The target was a MmcQ/YjbR family DNA-binding protein from Coriobacteriia.

Target sequence: MTRDELLALVADRYQTTPEHLWERWPGYAVLRNTSNQKWYGVVMDVPAGRLGLEDAAPDERVDILNVKVDPDDSLVLRLSQDILPAYHMSRRNWVSVRLARVPGELVGELIETSRRLTA

Starting nanobody, numbered sequentially along the chain: AVQLQASGGGFVQPGGSLRLSCAASGFIFGLETSGWFRQAPGKEREFVSAINLDDGSTYYADSVKGRFTISRDNSKNTVYLQMNSLRAEDTATYYCARSPFTSSEAVIRLGLYPVWGQGTQVTVSS

Here is the predicted structure of the unmutated complex.
């Protein structure tokens, strides 16, 4: 799933407008649940080296989505090589999804779960 | 919008103490890290201390460790920086900030804080 497809999905399904809070990282965006103002996702472009990825140049920027997860499910989800320990956020409550490597149906399910957990 | 109000600065003699406060209002949900930064005249803004508002984890710059204590009062959405054993080198404008990022490498990076308060002046002079 591409970044643009993700943003279109959440706009269509949840009326989410991405919020760009970081001037120095224009690719960073917050996905907010408008009913309670909680964050259910954070989209970031991150150098592959910072993620420990070996299938890209270390300075190549990779699109990730941080989503909230049940802590009991976090370890099982991370058995996939494309679901990583959360970048910049709590690794107990969040995971990082490598958008380009994960099927859109699974990304949609993870977003739906994160939205329910932040409801 | 989120607003941060820093207060508690002042003039103090070396060896003295001050307590800074950072009160938050507005849509603060998801901003789980509260940080303090300072900027002395002619110097770059630098990290002082941070606290994770969810789990209470604290972080300190080496230059203030053992002298400064960060704490919080969740009922008032307020974070405090207790500054003891103050030195002339602590003279600066102190700024509080909030971030959604909670990792140890992220909390020290001023560029990762999207929300900033006005500064409060701390002056340590004999």
């Amino acid at each position: 799933m591409t970044r643009d497809e993700l943003l279109a999905l959440v706009a269509d399904r949840y009326q989410t407008t991405p919020e760009h809070l970081w001037e120095r990282w224009p690719g960073y965006a917050v996905l907010r649940n408008t009913s309670n103002q909680k964050w259910y996702g954070v989209v970031m472009d991150v150098p592959a080296g910072r993620l420990g990825l070996e299938d890209a140049a270390p300075d190549e920027r990779v699109d990730i989505l941080n989503v909230k997860v049940d802590p009991d499910d976090s370890l099982v989800l991370r058995l996939s090589q494309d679901i990583l320990p959360a970048y910049h956020m709590s690794r107990r409550n969040w995971v990082s999804v490598r958008l380009a490597r994960v099927p859109g149906e699974l990304v949609g399910e993870l977003i739906e779960t994160s939205r329910r957990l932040t409801a | 919008a989120v607003q941060l109000q820093a207060s508690g600065g002042g003039f103090v003699q070396p060896g003295g103490s001050l307590r800074l406060s950072c009160a938050a209002s507005g849509f603060i949900f998801g901003l789980e890290t509260s940080g303090w930064f300072r900027q002395a005249p002619g110097k770059e803004r630098e990290f002082v201390s941070a606290i994770n508002l969810d789990d209470g984890s604290t972080y300190y710059a080496d230059s203030v460790k053992g002298r400064f204590t960060i704490s919080r009062d969740n009922s008032k959405n307020t974070v405090y920086l207790q500054m003891n054993s103050l030195r002339a080198e602590d003279t600066a404008t102190y700024y509080c900030a909030r971030s959604p990022f909670t990792s140890s490498e992220a909390v020290i990076r001023l560029g990762l804080y999207p929300v900033w308060g006005q500064g409060t002046q701390v002056t340590v002079s004999s």

All structures and all effects on binding were computed predictions, not measurements.

Step 1 made F101L and P114F in the binder's CDR3, and predicted affinity fell sharply. Phe101 had rested against target Trp22, Tyr28, Met44, His88 and Met89, and Pro114 against target Leu21 and Trp22. The variant could not be placed reliably. Leucine may have filled the aromatic, methionine-lined site poorly, but either change could have been responsible.

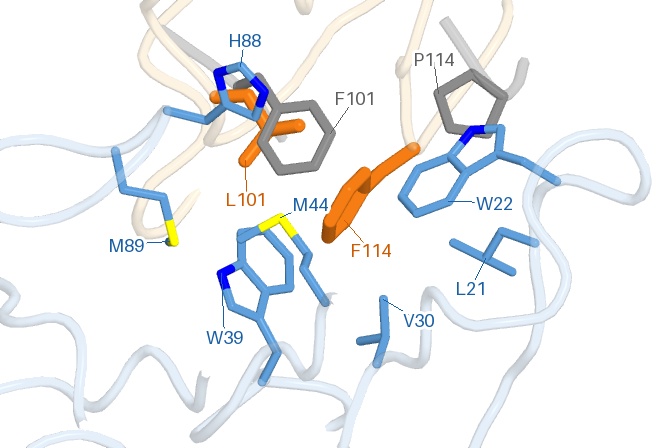
F101L and P114F, with old side chains in gray, new ones in orange and target residues, including Leu21, Trp22, Met44 and His88, in blue. Each close-up shows one of several predicted models, with close polar atoms joined by dashes; the description keeps to bonds found in a majority of the models.

Step 2 tried F101N alone on the starting design and was predicted to destabilize the complex greatly. No dependable binding geometry emerged. Asparagine is small and polar, so it probably could not replace a phenyl ring among the target's aromatic and methionine side chains.

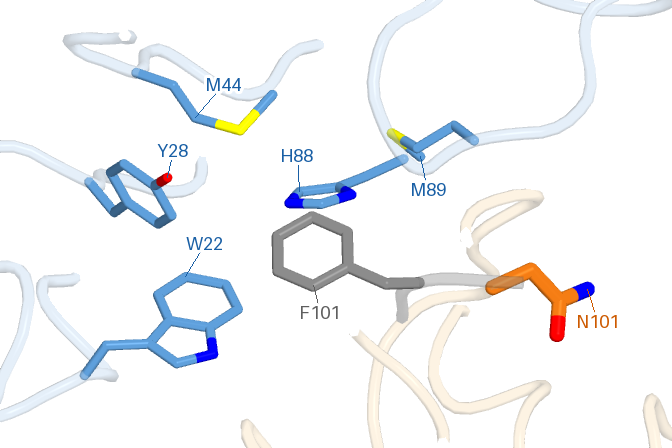
F101N laid onto the earlier design's pose, with target Trp22, Tyr28, Met44, His88 and Met89.

With S103T and L112Y in step 3, predicted affinity fell far below that of the starting design. In CDR3, Ser103 had touched target His88, while Leu112 had contacted target Trp25 and His88 and hydrogen-bonded through its backbone to target Trp22. The new contacts were uncertain. Both changes added bulk near His88, so crowding was a possible cause.

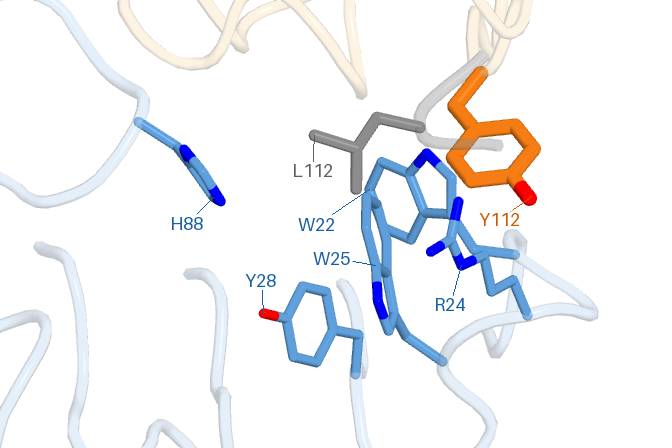
L112Y beside target Trp22, Arg24, Trp25, Tyr28 and His88.

Step 4 paired F29I in CDR1 with P114L and left predicted affinity about the same, so neither was kept. Ile29 retained the phenylalanine's contact with target Lys38 but lost that with Gln37 and the backbone hydrogen bond to Trp39. Binder Leu31 also left Trp39. Leu114 preserved the proline's contacts and additionally reached Trp39, perhaps offsetting the losses in CDR1.

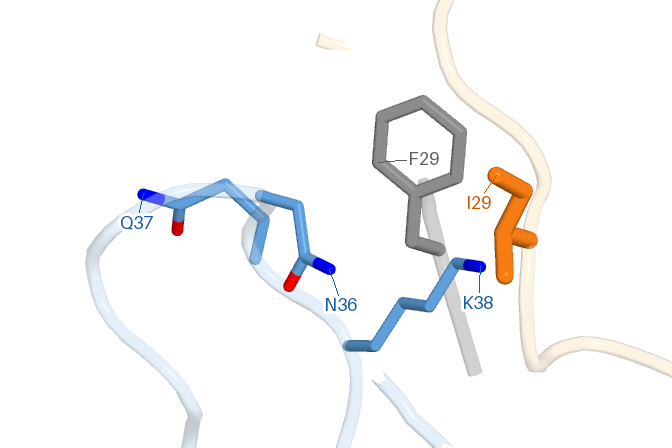
F29I next to target Asn36, Gln37 and Lys38.

In step 5, L112P caused a steep fall in predicted affinity, and the binder's position became uncertain. Proline lacks an amide hydrogen, restricts the backbone and has less reach than leucine. It could therefore have disturbed both the backbone hydrogen bond to target Trp22 and the packing against Trp25 and His88.

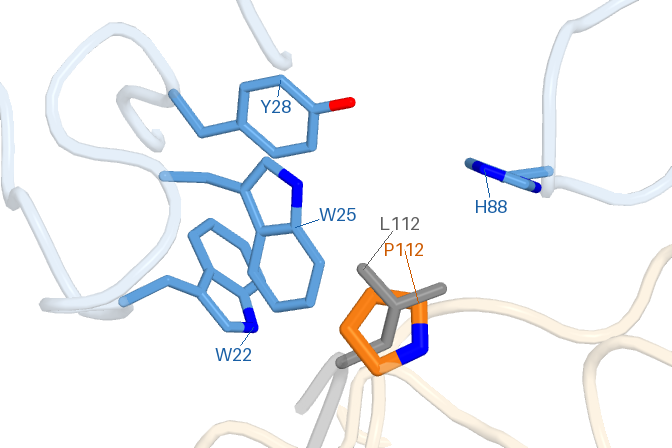
L112P with target Trp22, Trp25, Tyr28 and His88.

Step 6 combined F27Y and P114K, which were predicted to destabilize the complex severely. Phe27 in CDR1 had lain against target Gln37, and no trustworthy arrangement was found for the variant. Since leucine had been tolerated at binder position 114, the lysine's positive charge beside target Leu21 and Trp22 was a suspect, although the tyrosine could not be excluded.

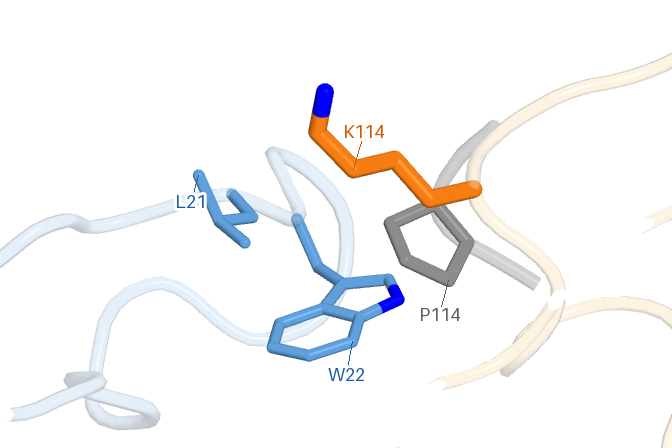
P114K beside target Leu21 and Trp22.

Step 7 introduced F29S and F101Y, and predicted affinity again fell far below the starting level. Serine removed the ring that had covered target Gln37 and Lys38, while tyrosine added a hydroxyl at the largely nonpolar site of binder Phe101. Without a reliable model of the complex, these effects could not be weighed.

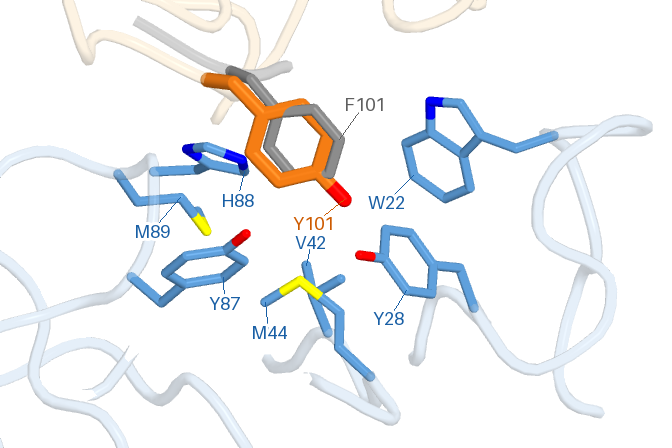
F101Y among target Trp22, Tyr28, Val42, Met44, His88 and Met89.

In step 8, T102S and G111E in CDR3 were predicted to stabilize the complex, and the variant became the best design so far. Like the threonine, Ser102 formed a main-chain hydrogen bond with target His88 and bonded to the backbone of target Ser90. Gly111 had only grazed the target, whereas Glu111 made a salt bridge with Arg24 and lay against Trp25. Binder Phe101 lost its contact with target Met89. The new charge pair was a plausible source of the gain, but neither change was tested alone.

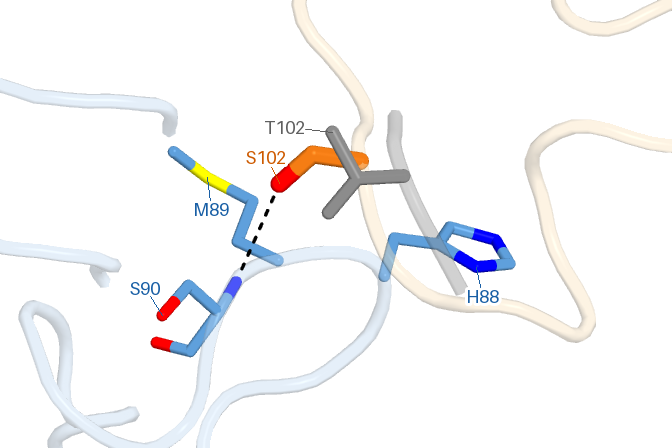
T102S alongside target His88, Met89 and Ser90.

Step 9 added G30D and F101Y to that design; predicted affinity fell, and both were dropped. Where Gly30 in CDR1 had merely brushed target Trp39, Asp30 packed against it, hydrogen-bonded to its backbone and formed a salt bridge with target Lys68. Tyr101 lost target Tyr28 and picked up Met89. Binder Ser103 also gained a hydrogen bond to target His88, and binder Glu105 a salt bridge with target Arg50. These added contacts did not explain the fall. A cost of burying the tyrosine hydroxyl would fit both this step and step 7, though neither isolated it.

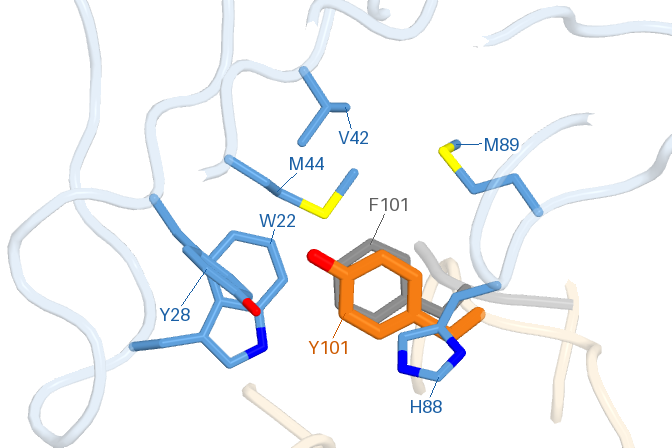
F101Y with target Trp22, Tyr28, Val42, Met44, His88 and Met89.

Step 10 made the single CDR3 change E105R, and predicted affinity rose, so it was kept. Glu105 had scarcely reached target His88, and Arg105 had no persistent partner. Elsewhere, Asp54 in CDR2 gained a salt bridge with target Lys68, and binder Phe101 reached target Val42. The benefit thus appeared indirect, possibly arising from a small shift in how the binder sat.

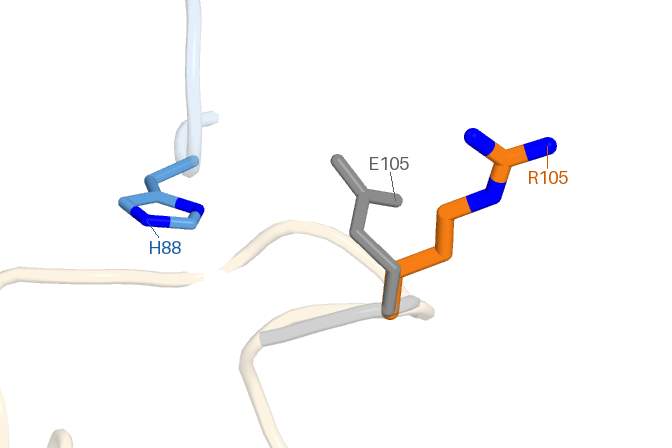
E105R near target His88.

Step 11 brought in S34V and P114E, which were predicted to stabilize the complex further and were carried forward. Position 34 in CDR1 made no lasting target contact as either residue, and Glu114 lay against target Leu21 and Trp22 as the proline had. Binder Leu31 gained contacts with target Lys38 and Thr118, while binder Arg98 came near the like-charged target Arg32. Valine might have supported the loops from within, or glutamate tempered the local positive charge, but their own contacts did not account for the gain.

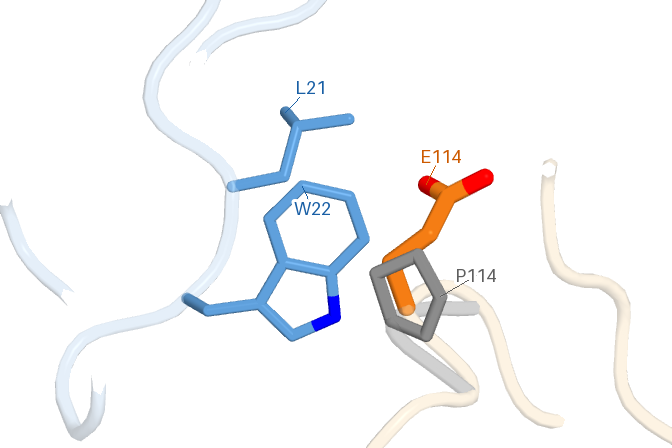
P114E against target Leu21 and Trp22.

After S103L in step 12, predicted affinity fell far below that of the best design so far. Ser103 had packed against target His88 and shared a main-chain hydrogen bond with it. Leu103 instead met target Trp25 and Tyr28, with the binder in a different pose. This suggested that the close approach to His88 needed a small side chain, consistent with step 3.

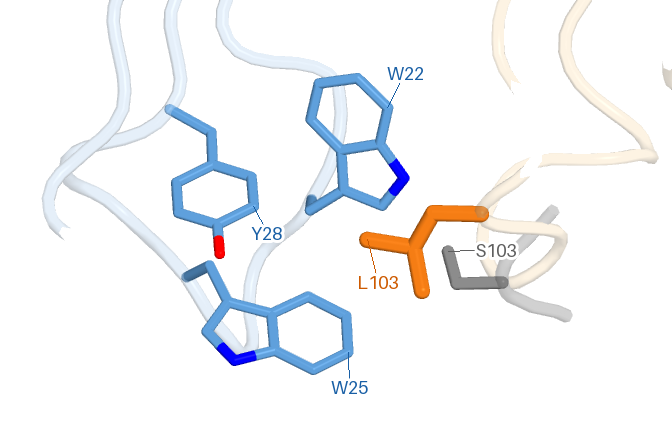
S103L with the old binder laid onto the new pose, beside target Trp22, Trp25 and Tyr28.

Step 13 tested L112H with E114R and was predicted to destabilize the complex strongly, leaving no well-defined binding mode. Histidine put a polar ring where leucine had fitted against target Trp25 and His88, and arginine reversed the charge beside target Leu21 and Trp22. The result echoed earlier losses involving replacement of Leu112 or a lysine at 114, without separating the two changes.

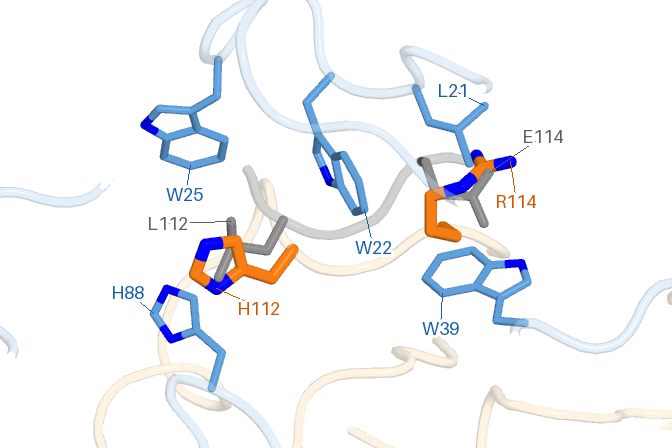
L112H and E114R with target Leu21, Trp22, Trp25, Trp39 and His88.

In step 14, R109Q and L110A were made in CDR3; predicted affinity rose, and both were retained. Arg109 had made only glancing contact with target Trp25 and His88, and Gln109 just skimmed His88. Neither residue at 110 engaged the target steadily. Binder Glu111 now packed against target Arg24 in addition to forming the salt bridge. Removing a positive charge near a basic surface, or trimming an unused hydrophobic side chain, may have helped.

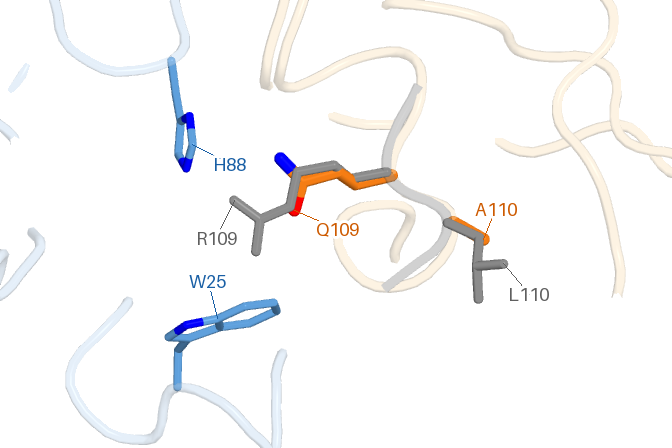
R109Q and L110A near target Trp25 and His88.

Step 15 combined F27T and D54K, giving a large fall in predicted affinity. The variant had no reliable placement. Threonine removed the ring that had met target Gln37, and lysine replaced the acidic partner of target Lys68 with a like charge. Repulsion was a reasonable explanation, though lost packing could also have mattered.

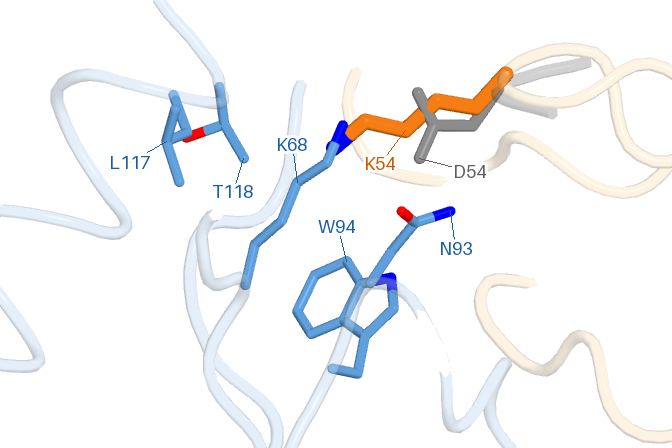
D54K laid onto the earlier design's pose, with target Lys68, Asn93 and Trp94.

Step 16 introduced L31W and D54W, a pair predicted to destabilize the complex greatly, and neither was kept. Trp31 preserved the leucine's contacts with target Lys38, Trp39 and Thr118 and added Trp94. Trp54 lay against target Lys68 and Asn93 and hydrogen-bonded to Asn93, but the salt bridge was gone. The extra packing may have failed to repay the lost charge pair, or the large rings may have strained the fit.

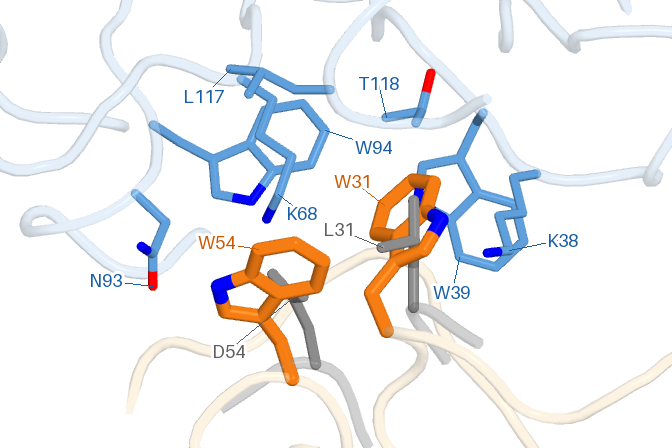
L31W and D54W among target Lys38, Trp39, Lys68, Asn93, Trp94 and Thr118.

The best design overall came from step 14 and carried S34V, T102S, E105R, R109Q, L110A, G111E and P114E. Its predicted affinity was far above that of the starting nanobody.

Final sequence: AVQLQASGGGFVQPGGSLRLSCAASGFIFGLETVGWFRQAPGKEREFVSAINLDDGSTYYADSVKGRFTISRDNSKNTVYLQMNSLRAEDTATYYCARSPFSSSRAVIQAELYEVWGQGTQVTVSS

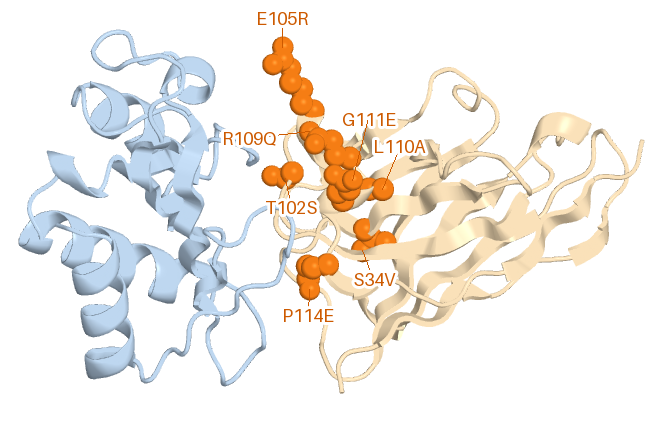
The whole final complex, with the target in pale blue, the binder in pale orange and side chains differing from the start as orange spheres.

The predictions favored an interface built around CDR3, with binder Phe101 among target Trp22, Tyr28, Val42, Met44, His88 and Met89, binder Pro100 against target Trp22 and Trp39, and binder Leu112 against target Trp25 and His88. Small serines at binder positions 102 and 103 paired their backbones with His88. In CDR1, Phe27 and Leu31 supplied nonpolar packing along target Gln37 to Trp39. Around this core, the favored design set acidic side chains against basic ones, binder Glu111 against target Arg24 and binder Asp54 against target Lys68. Binder position 114 accommodated proline, leucine or glutamate. Acidity was not a universal rule, since arginine was preferred to glutamate at 105 despite ending near target Arg50.

The predictions argued most directly against asparagine at binder position 101, leucine at 103 and proline at 112. Paired changes also cautioned against other replacements of Phe101 or Leu112, a positive charge at 114, and the loss of Phe27 or Asp54. Added bulk or extra contacts did not by themselves ensure higher predicted affinity.